Student: What is the starting design, and how does it sit on the target?

Tutor: It is a nanobody against a DUF3806 domain-containing protein from Pseudoduganella. The structures and outcomes here are model predictions, plausible but unconfirmed by measurement.

Student: Here are the sequences, each numbered sequentially, without an antibody scheme.

Target: MPDFRELPADLVQDVAEYSRLGADFLQLDLDERPKAIIEAITAFIRKLKEEGGTLEEEQIIGIGALIGQQYVRRFGWHWAMVNFDEDGDDDNYFACVLPADNSLSNNPIHWVRETLKNPHSTNILLNFNMVESGVRPTVPNQAMGFY

Starting design: QVQLQESGGGLVQAGGSLRLSCAASGGTLRPYAMAWFRQAPGKAREFAAGINLRTGRTDYEDSVKGRFTISRDNAKNTMYLQMNSLKPEDTAVYYCAATLWLTSYSIRSEGNYYYWGKGTQVTVSS

The predicted pose of the binder on its target:
Amino acid sequence: MPDFRELPADLVQDVAEYSRLGADFLQLDLDERPKAIIEAITAFIRKLKEEGGTLEEEQIIGIGALIGQQYVRRFGWHWAMVNFDEDGDDDNYFACVLPADNSLSNNPIHWVRETLKNPHSTNILLNFNMVESGVRPTVPNQAMGFY
Amino acid sequence: QVQLQESGGGLVQAGGSLRLSCAASGGTLRPYAMAWFRQAPGKAREFAAGINLRTGRTDYEDSVKGRFTISRDNAKNTMYLQMNSLKPEDTAVYYCAATLWLTSYSIRSEGNYYYWGKGTQVTVSS
Repeated sequence: MPDFRELPADLVQDVAEYSRLGADFLQLDLDERPKAIIEAITAFIRKLKEEGGTLEEEQIIGIGALIGQQYVRRFGWHWAMVNFDEDGDDDNYFACVLPADNSLSNNPIHWVRETLKNPHSTNILLNFNMVESGVRPTVPNQAMGFY
Repeated sequence: QVQLQESGGGLVQAGGSLRLSCAASGGTLRPYAMAWFRQAPGKAREFAAGINLRTGRTDYEDSVKGRFTISRDNAKNTMYLQMNSLKPEDTAVYYCAATLWLTSYSIRSEGNYYYWGKGTQVTVSS
């Protein structure tokens, strides 16, 4: 059973700053509809991969924070620290966005980092659309990831 | 691109002291946490000391507690390691590491750190 802790207060402030950095990097308006931002990010990453491009760590963090904020804006999700291991001896928590009942989890910075390594990439827009559709059964506090 | 520059290594007699410095530069975002890892000859690299640059919270490997003190100067994005009562067992290459984002609460995990310096040699003679 996953364990949940609040995002540290200093990271809450950082998420907004990093999201703005991601939007600035992609030349996106933060006031655009959340889905439009996700569409733009998806198109950017696909083109980047087609051209054999790479991202710096600051760009990965910025784009990931920007993605996570669209789940907050569109679905009312929240940031939290999630430990997926049940062992009592770990501090292996990840910053994720989750719905109020913690039934799902997305680690958007991890998504950006991993999609650049994998030619069979995860479609970020498909994930966003699946959450929007609401058809998937959920179990509270399961923190089910579908990266 | 964040770049890390270590300084302050060298040769010292057992019981002596050294102060290591690590400056982070070249990035847009300030580092969230920094740490010192060390690698003795023929051994795996291990955590020595770390600091959360936002809160000042520190952590130390048991073998260095009470002898090493990590500190920060956030205006310079610089971390320091004061090493006192040095022992021959402290002989190692000391690496500065930094991260811009907290992957885990524990600053001990090598996997948290995406930026690494080239290392500075510390040699403690008997």

Tutor: The binder's CDR1 lies against the target's helical Leu11, Tyr18, Leu21 and Glu58. In CDR2, Arg54 forms a salt bridge with target Asp14. CDR3 sets Trp101 among the target's hydrophobic Leu11, Val15, Ile61, Ala95 and Ile109, then makes backbone hydrogen bonds to target Asp91 and Tyr93.

Student: In the first round, how would Y32K in CDR1 and W101L in CDR3 change the interaction?

Tutor: Predicted binding barely changes, so neither is kept. Lys32 trades packing on target Leu11 for a salt bridge with Asp14, while Leu101 reaches less of the hydrophobic patch than tryptophan. A gain may be offsetting a loss.

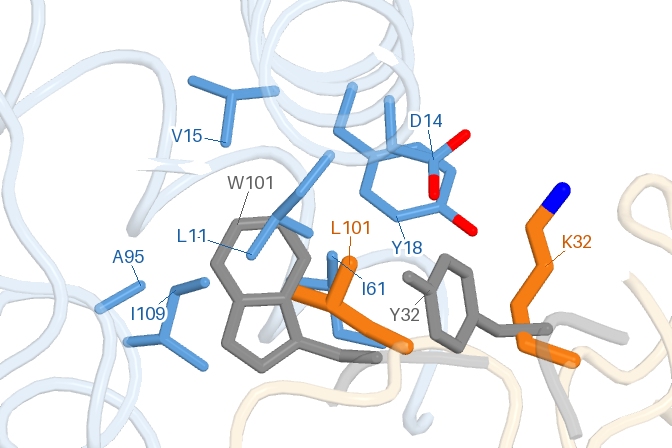
W101L and Y32K near target Leu11, Asp14 and Ile61, with old side chains gray, new ones orange and target residues blue. Each close-up shows one of several predicted models, with close polar atoms joined by dashes; some don't hold up in repeat predictions, and the text doesn't count them.

Student: Does L100F, in CDR3, outperform the starting design?

Tutor: No, it is predicted to underperform, and leucine stays. Both residues pack on target Glu58 and Ile61 and hydrogen-bond to Tyr18 through the backbone, so the contacts don't explain the drop.

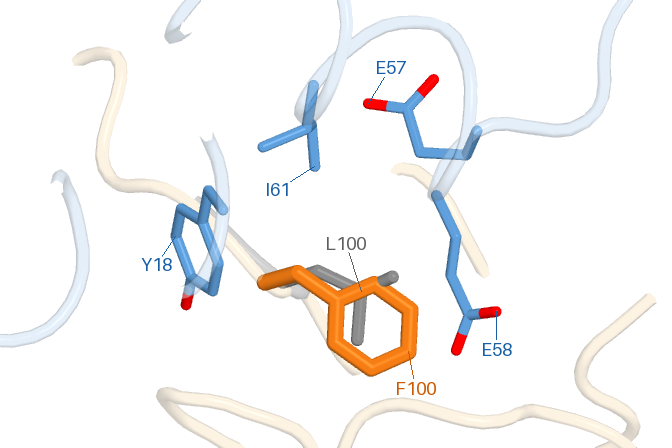
L100F beside target Tyr18, Glu58 and Ile61.

Student: Would S104G with N112H, both in CDR3, bind more weakly or more strongly?

Tutor: More strongly, the model predicts, making this the best design so far. The reason is unclear: Gly104 loses serine's backbone hydrogen bond to target Tyr93, and neither residue at 112 holds a steady contact. The binder's Leu29 does gain packing on target Ile61.

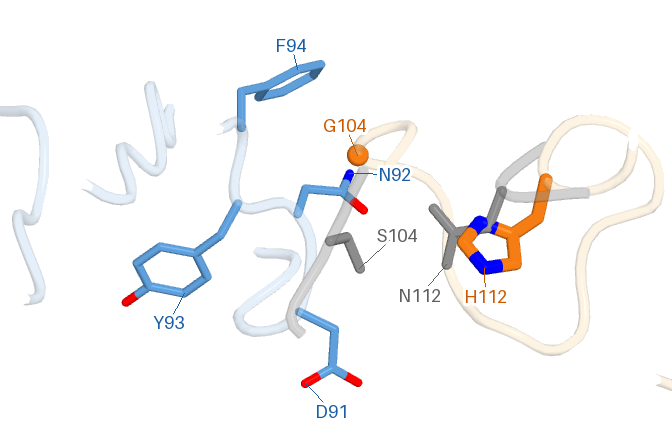
S104G and N112H with target Asp91, Asn92 and Tyr93.

Student: Does Y114D, in CDR3, leave binding intact?

Tutor: No, it impairs predicted binding and is dropped. Tyrosine packs on target Glu57 and Arg113. Aspartate loses Arg113 and puts a negative charge beside Glu57, which probably repels it.

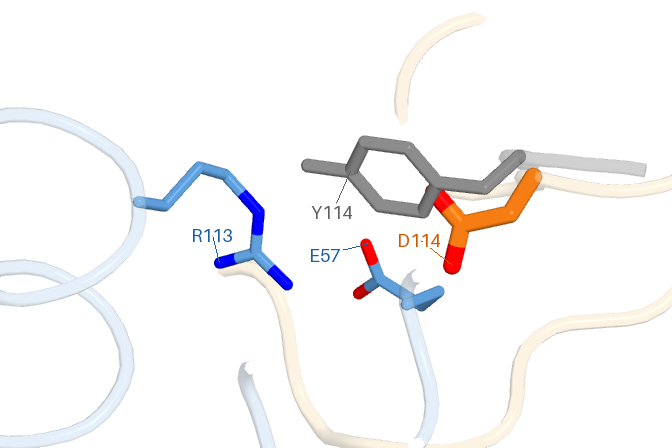
Y114D with target Glu57 and Arg113.

Student: Estimate whether T28E in CDR1 with W101R improves, impairs or maintains binding.

Tutor: It is predicted to impair it severely, leaving no reliable docked structure, and both are discarded. Thr28 hydrogen-bonds to target Glu58, where glutamate could be repelled, and arginine would bring charge into Trp101's hydrophobic site. Either could be responsible.

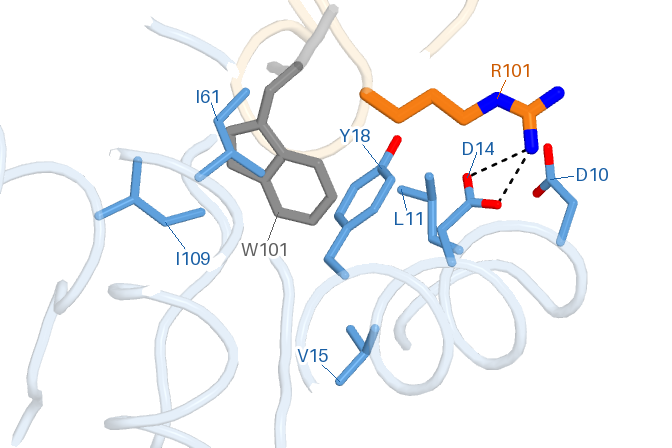
W101R with target Leu11, Val15, Ile61 and Ile109.

Student: How would R54K, in CDR2, change the interaction?

Tutor: It likely wouldn't, by the prediction, so arginine stays. Lysine swaps a hydrogen bond to target Tyr18 for packing on Leu11 but keeps the Asp14 salt bridge, suggesting that the positive charge is what counts.

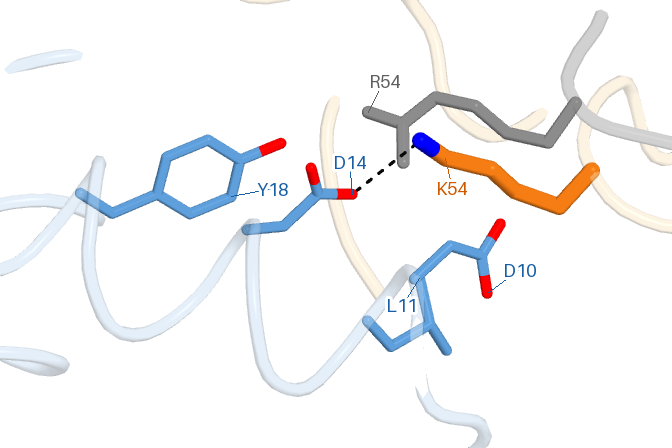
R54K near target Leu11, Asp14 and Tyr18.

Student: Does L29H, in CDR1, outperform the best design so far?

Tutor: Yes, it is predicted to, and it is carried forward. Leucine packs on target Tyr18, Leu21, Glu58 and Ile61. Histidine keeps Tyr18 and turns toward Asp14 and Glu17, acidic neighbors that may suit a polar ring. The binder's Arg30 also gains a salt bridge with target Asp10.

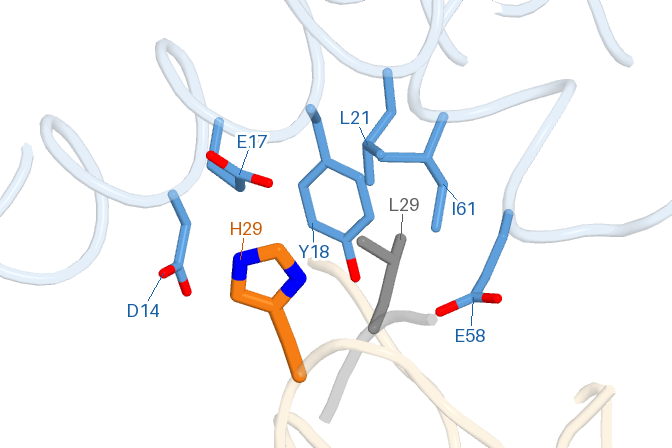
L29H among target Asp14, Glu17, Tyr18 and Leu21.

Student: Would Y32F with L100Y bind more weakly or more strongly?

Tutor: More weakly, the model suggests, so neither stays. Phe32 preserves packing on target Leu11, but Tyr100 only grazes Tyr18 and Ile61, losing leucine's hold on Glu58 and Ile61. As with L100F, a ring may fit poorly here, though Y32F could contribute.

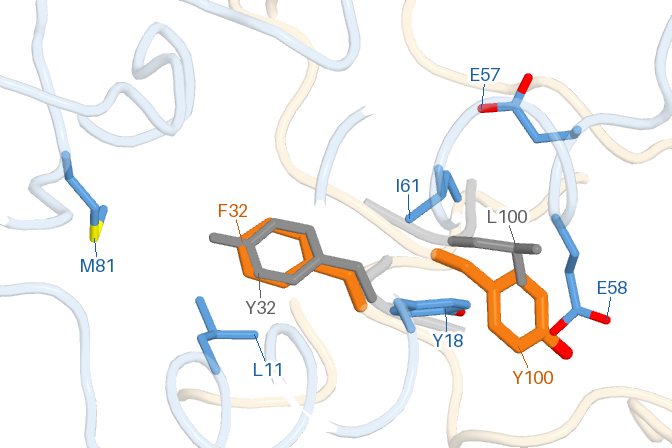
L100Y and Y32F with target Leu11, Glu58 and Ile61.

Student: Do L102A, I107L and Y115W, all in CDR3, leave binding intact?

Tutor: No, predicted binding falls sharply, and all are dropped. Alanine scarcely reaches target Met81, Tyr93 and Ala95, which Leu102 covers. Leu107 loses isoleucine's contact with target Asp91, while Trp115 rests on Glu57 as tyrosine does. Lost packing is a plausible cause, though no mutation is isolated.

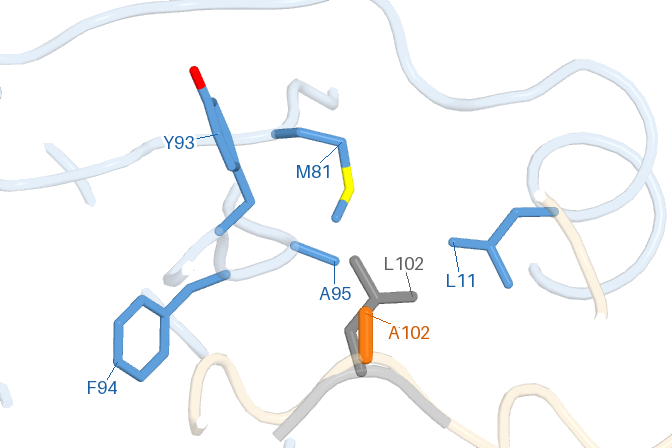
L102A facing target Met81, Tyr93 and Ala95.

Student: Estimate the effect of L100P, L102I and I107L together.

Tutor: They are expected to impair binding greatly, and none is kept. Pro100 shifts from target Glu58 to Glu57, Ile102 gives up Tyr93 and Ala95 while gaining Leu11, and Leu107 again loses Asp91. Proline's rigidity and isoleucine's branching near the backbone may both distort the loop.

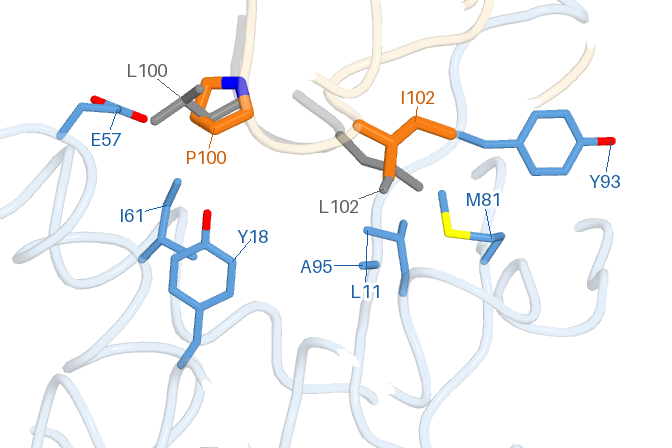
L102I and L100P with target Leu11, Ile61 and Met81.

Student: How would T103R, in CDR3, change the interaction?

Tutor: It would weaken it in the model, so threonine stays. Threonine merely brushes target Tyr93 and Phe94, whereas arginine in this pose approaches Arg113, where like charges may repel. The binder's Leu102 also loses its packing on target Tyr93.

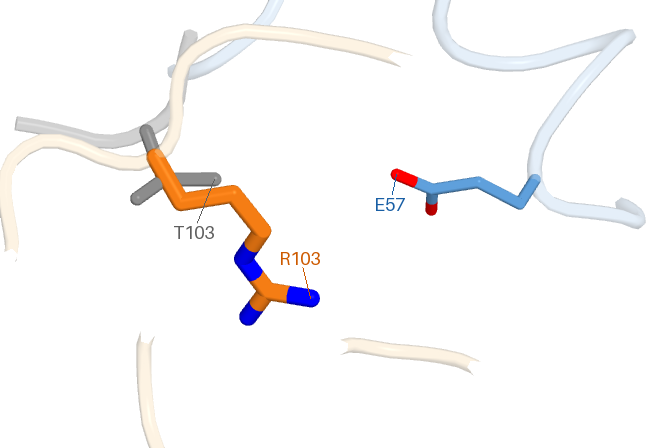
T103R with target Glu57.

Student: Does T28K with W101F outperform the best design so far?

Tutor: Yes, by the prediction, and both are adopted. Lys28 keeps the backbone hydrogen bond to target Glu58, though it loses threonine's side-chain bond and Leu21 packing. Phe101 retains tryptophan's hydrophobic partners while leaving target Asp14. A positive charge near acids or a wholly nonpolar ring could help, but their shares can't be separated.

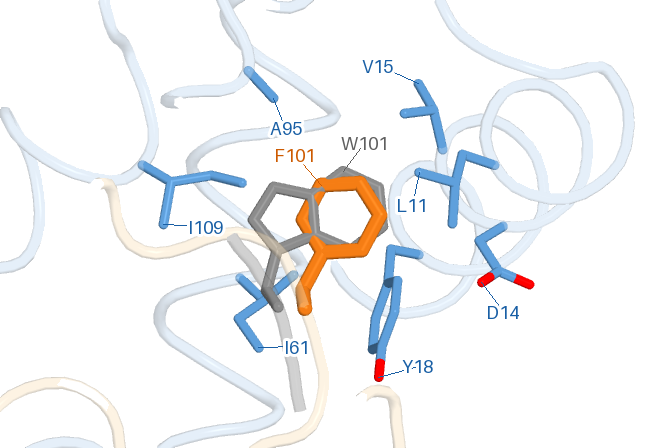
W101F among target Leu11, Val15, Ile61, Ala95 and Ile109.

Student: Would L102Y with Y114I bind more weakly or more strongly?

Tutor: Far more weakly, the model predicts, so both are dropped. Tyr102 adds a hydrogen bond to the backbone of target Tyr93 but loses Phe94 and Ala95, and Ile114 loses tyrosine's packing and hydrogen bond with Arg113. The binder's Phe101 also leaves target Leu11 and Ala95, perhaps crowded by its larger neighbor.

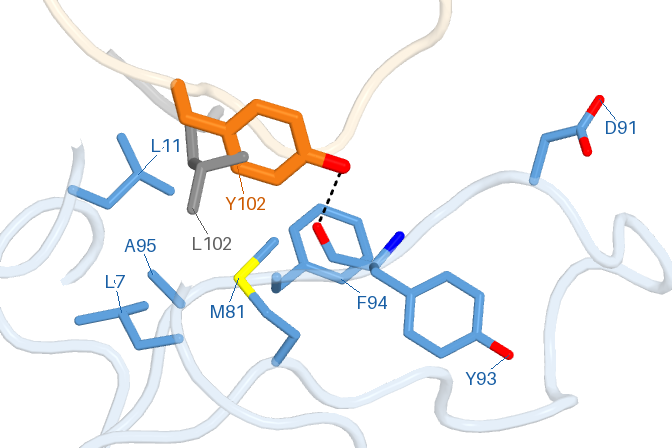
L102Y near target Leu11, Met81 and Tyr93.

Student: Do N52R in CDR2, T103R and Y105L in CDR3 leave binding intact?

Tutor: Yes, and predicted binding improves, giving a new best design so far with a shifted pose. Where Tyr105 has little contact, leucine packs on target Arg5, Met81, Asp90 and Tyr93, with a backbone hydrogen bond to Asp90. Arg52 loses asparagine's hydrogen bond to target Asp91 and only skims Asp10. Arg103, unfavorable alone earlier, now packs on target Phe94, so its effect seems to depend on context.

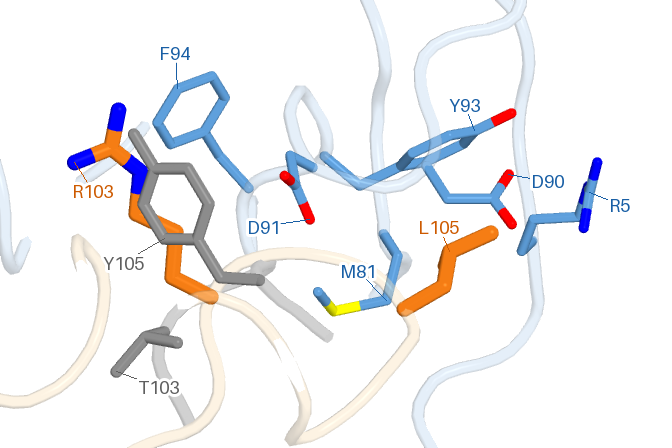
Y105L and T103R near target Arg5, Met81, Asp90 and Phe94, with the old binder laid onto the new pose.

Student: Estimate whether T55S, in CDR2, improves, impairs or maintains binding.

Tutor: It likely maintains predicted binding, and threonine stays. Both pack on target Asp10, and serine's added hydrogen bond there brings no clear benefit, perhaps because water competes for it.

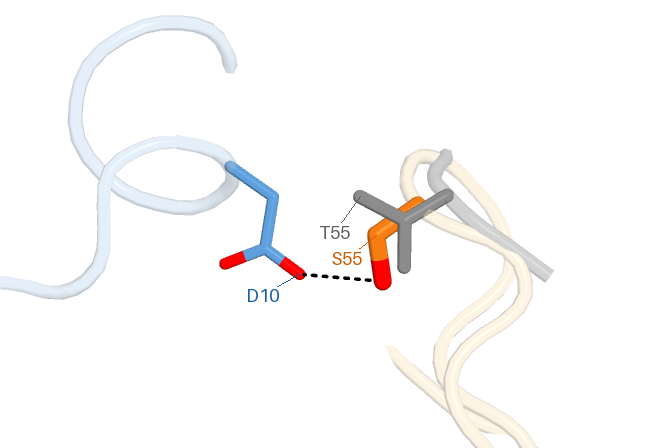
T55S beside target Asp10.

Student: How would L100I change the interaction?

Tutor: It is predicted to weaken it, so leucine remains. Isoleucine keeps target Glu58 and Ile61 but exchanges Glu57 for Tyr18, and the binder's His29 slips from target Asp14 to Glu17. With size and hydrophobicity alike, shape probably makes the difference.

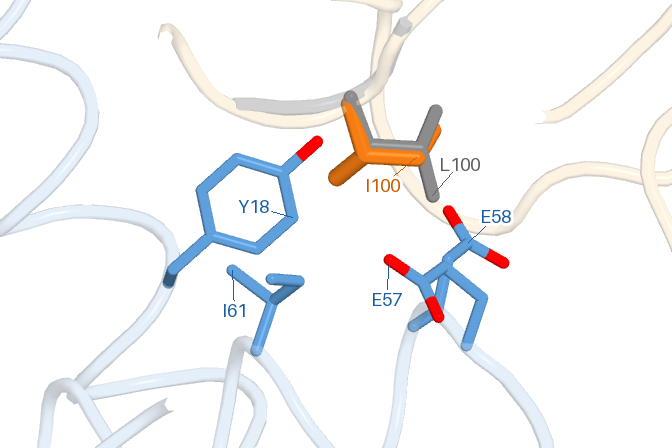
L100I with target Tyr18, Glu57, Glu58 and Ile61.

Student: Does R54D with R103Y outperform the best design so far?

Tutor: No, it falls far short in the prediction, with no dependable pose, and is discarded. Arg54 by now forms salt bridges with target Asp14 and Glu17 and a hydrogen bond with Gln13, so aspartate would probably turn attraction into repulsion. Replacing Arg103, which rests on target Phe94, may also contribute.

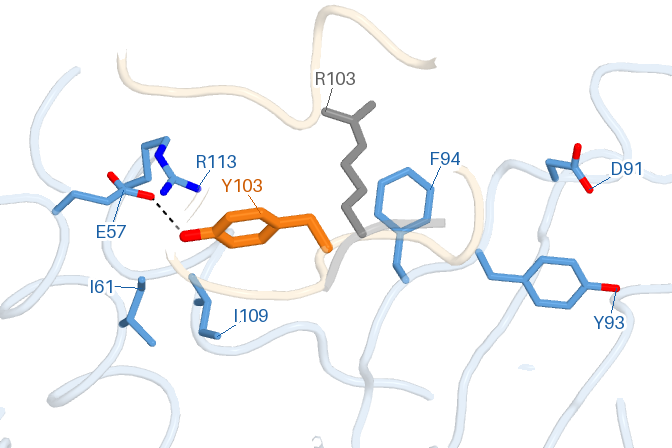
R103Y with target Tyr93, Phe94 and Arg113.

Student: Would Y32Q with T55I bind more weakly or more strongly?

Tutor: More weakly, according to the model, and neither is kept. Gln32 preserves the hydrogen bond to target Asp10 and packing on Leu11, but loses the ring's packing on Asp10. Ile55 touches Asp10 as threonine does, without a hydroxyl to suit that acid. The binder's Leu102 also loses target Pro8 and Leu11.

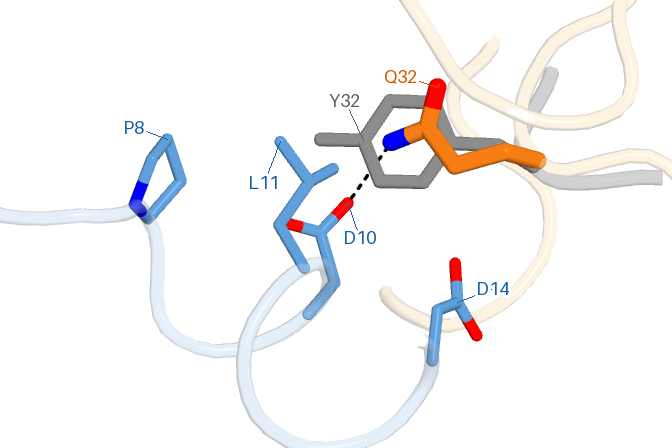
Y32Q near target Pro8, Asp10 and Leu11.

Student: Which design comes out best overall?

Tutor: The one carrying T28K, L29H, N52R, W101F, T103R, S104G, Y105L and N112H. It is predicted to bind far better than the start, with a confidently modelled interface in which His112 now hydrogen-bonds to the backbone of target Asp91.

Final design: QVQLQESGGGLVQAGGSLRLSCAASGGKHRPYAMAWFRQAPGKAREFAAGIRLRTGRTDYEDSVKGRFTISRDNAKNTMYLQMNSLKPEDTAVYYCAATLFLRGLSIRSEGHYYYWGKGTQVTVSS

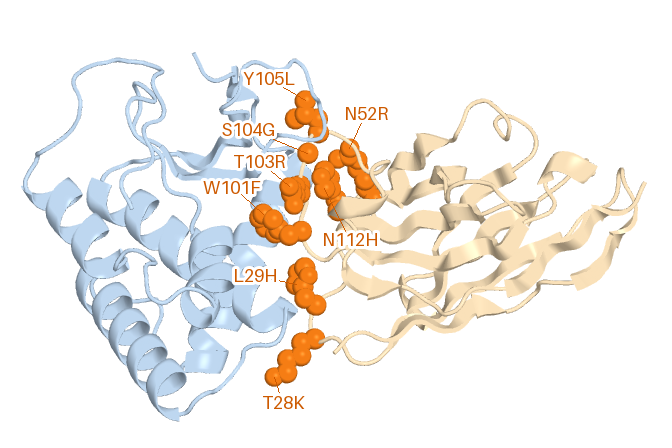
The final complex, with the target pale blue, the binder pale orange and side chains that differ from the start as orange spheres.

Student: What does this target want from a binder?

Tutor: The predictions favor a hydrophobic stretch of CDR3. Phenylalanine at binder position 101 fits among target Leu11, Val15, Ile61, Ala95 and Ile109, flanked by leucine at 100 against Ile61 and at 102 against Leu11 and Met81. Leu105 extends the packing, and the backbone at 104 and 105 pairs with target Tyr93 and Asp90.

Around that core, they favor positive or polar side chains facing the target's acidic helix: arginine at 54, where lysine did as well earlier, histidine at 29 and tyrosine at 32, together meeting Asp10, Asp14 and Glu17. Tyrosine at 114 suits the spot beside target Glu57.

They disfavor acids at binder positions 28, 54 and 114, charge at 101, and replacing the leucine at 100 or 102. Of those warnings, only the ones for 100 and 114 rest on single mutations, while the rest are inferred from combinations.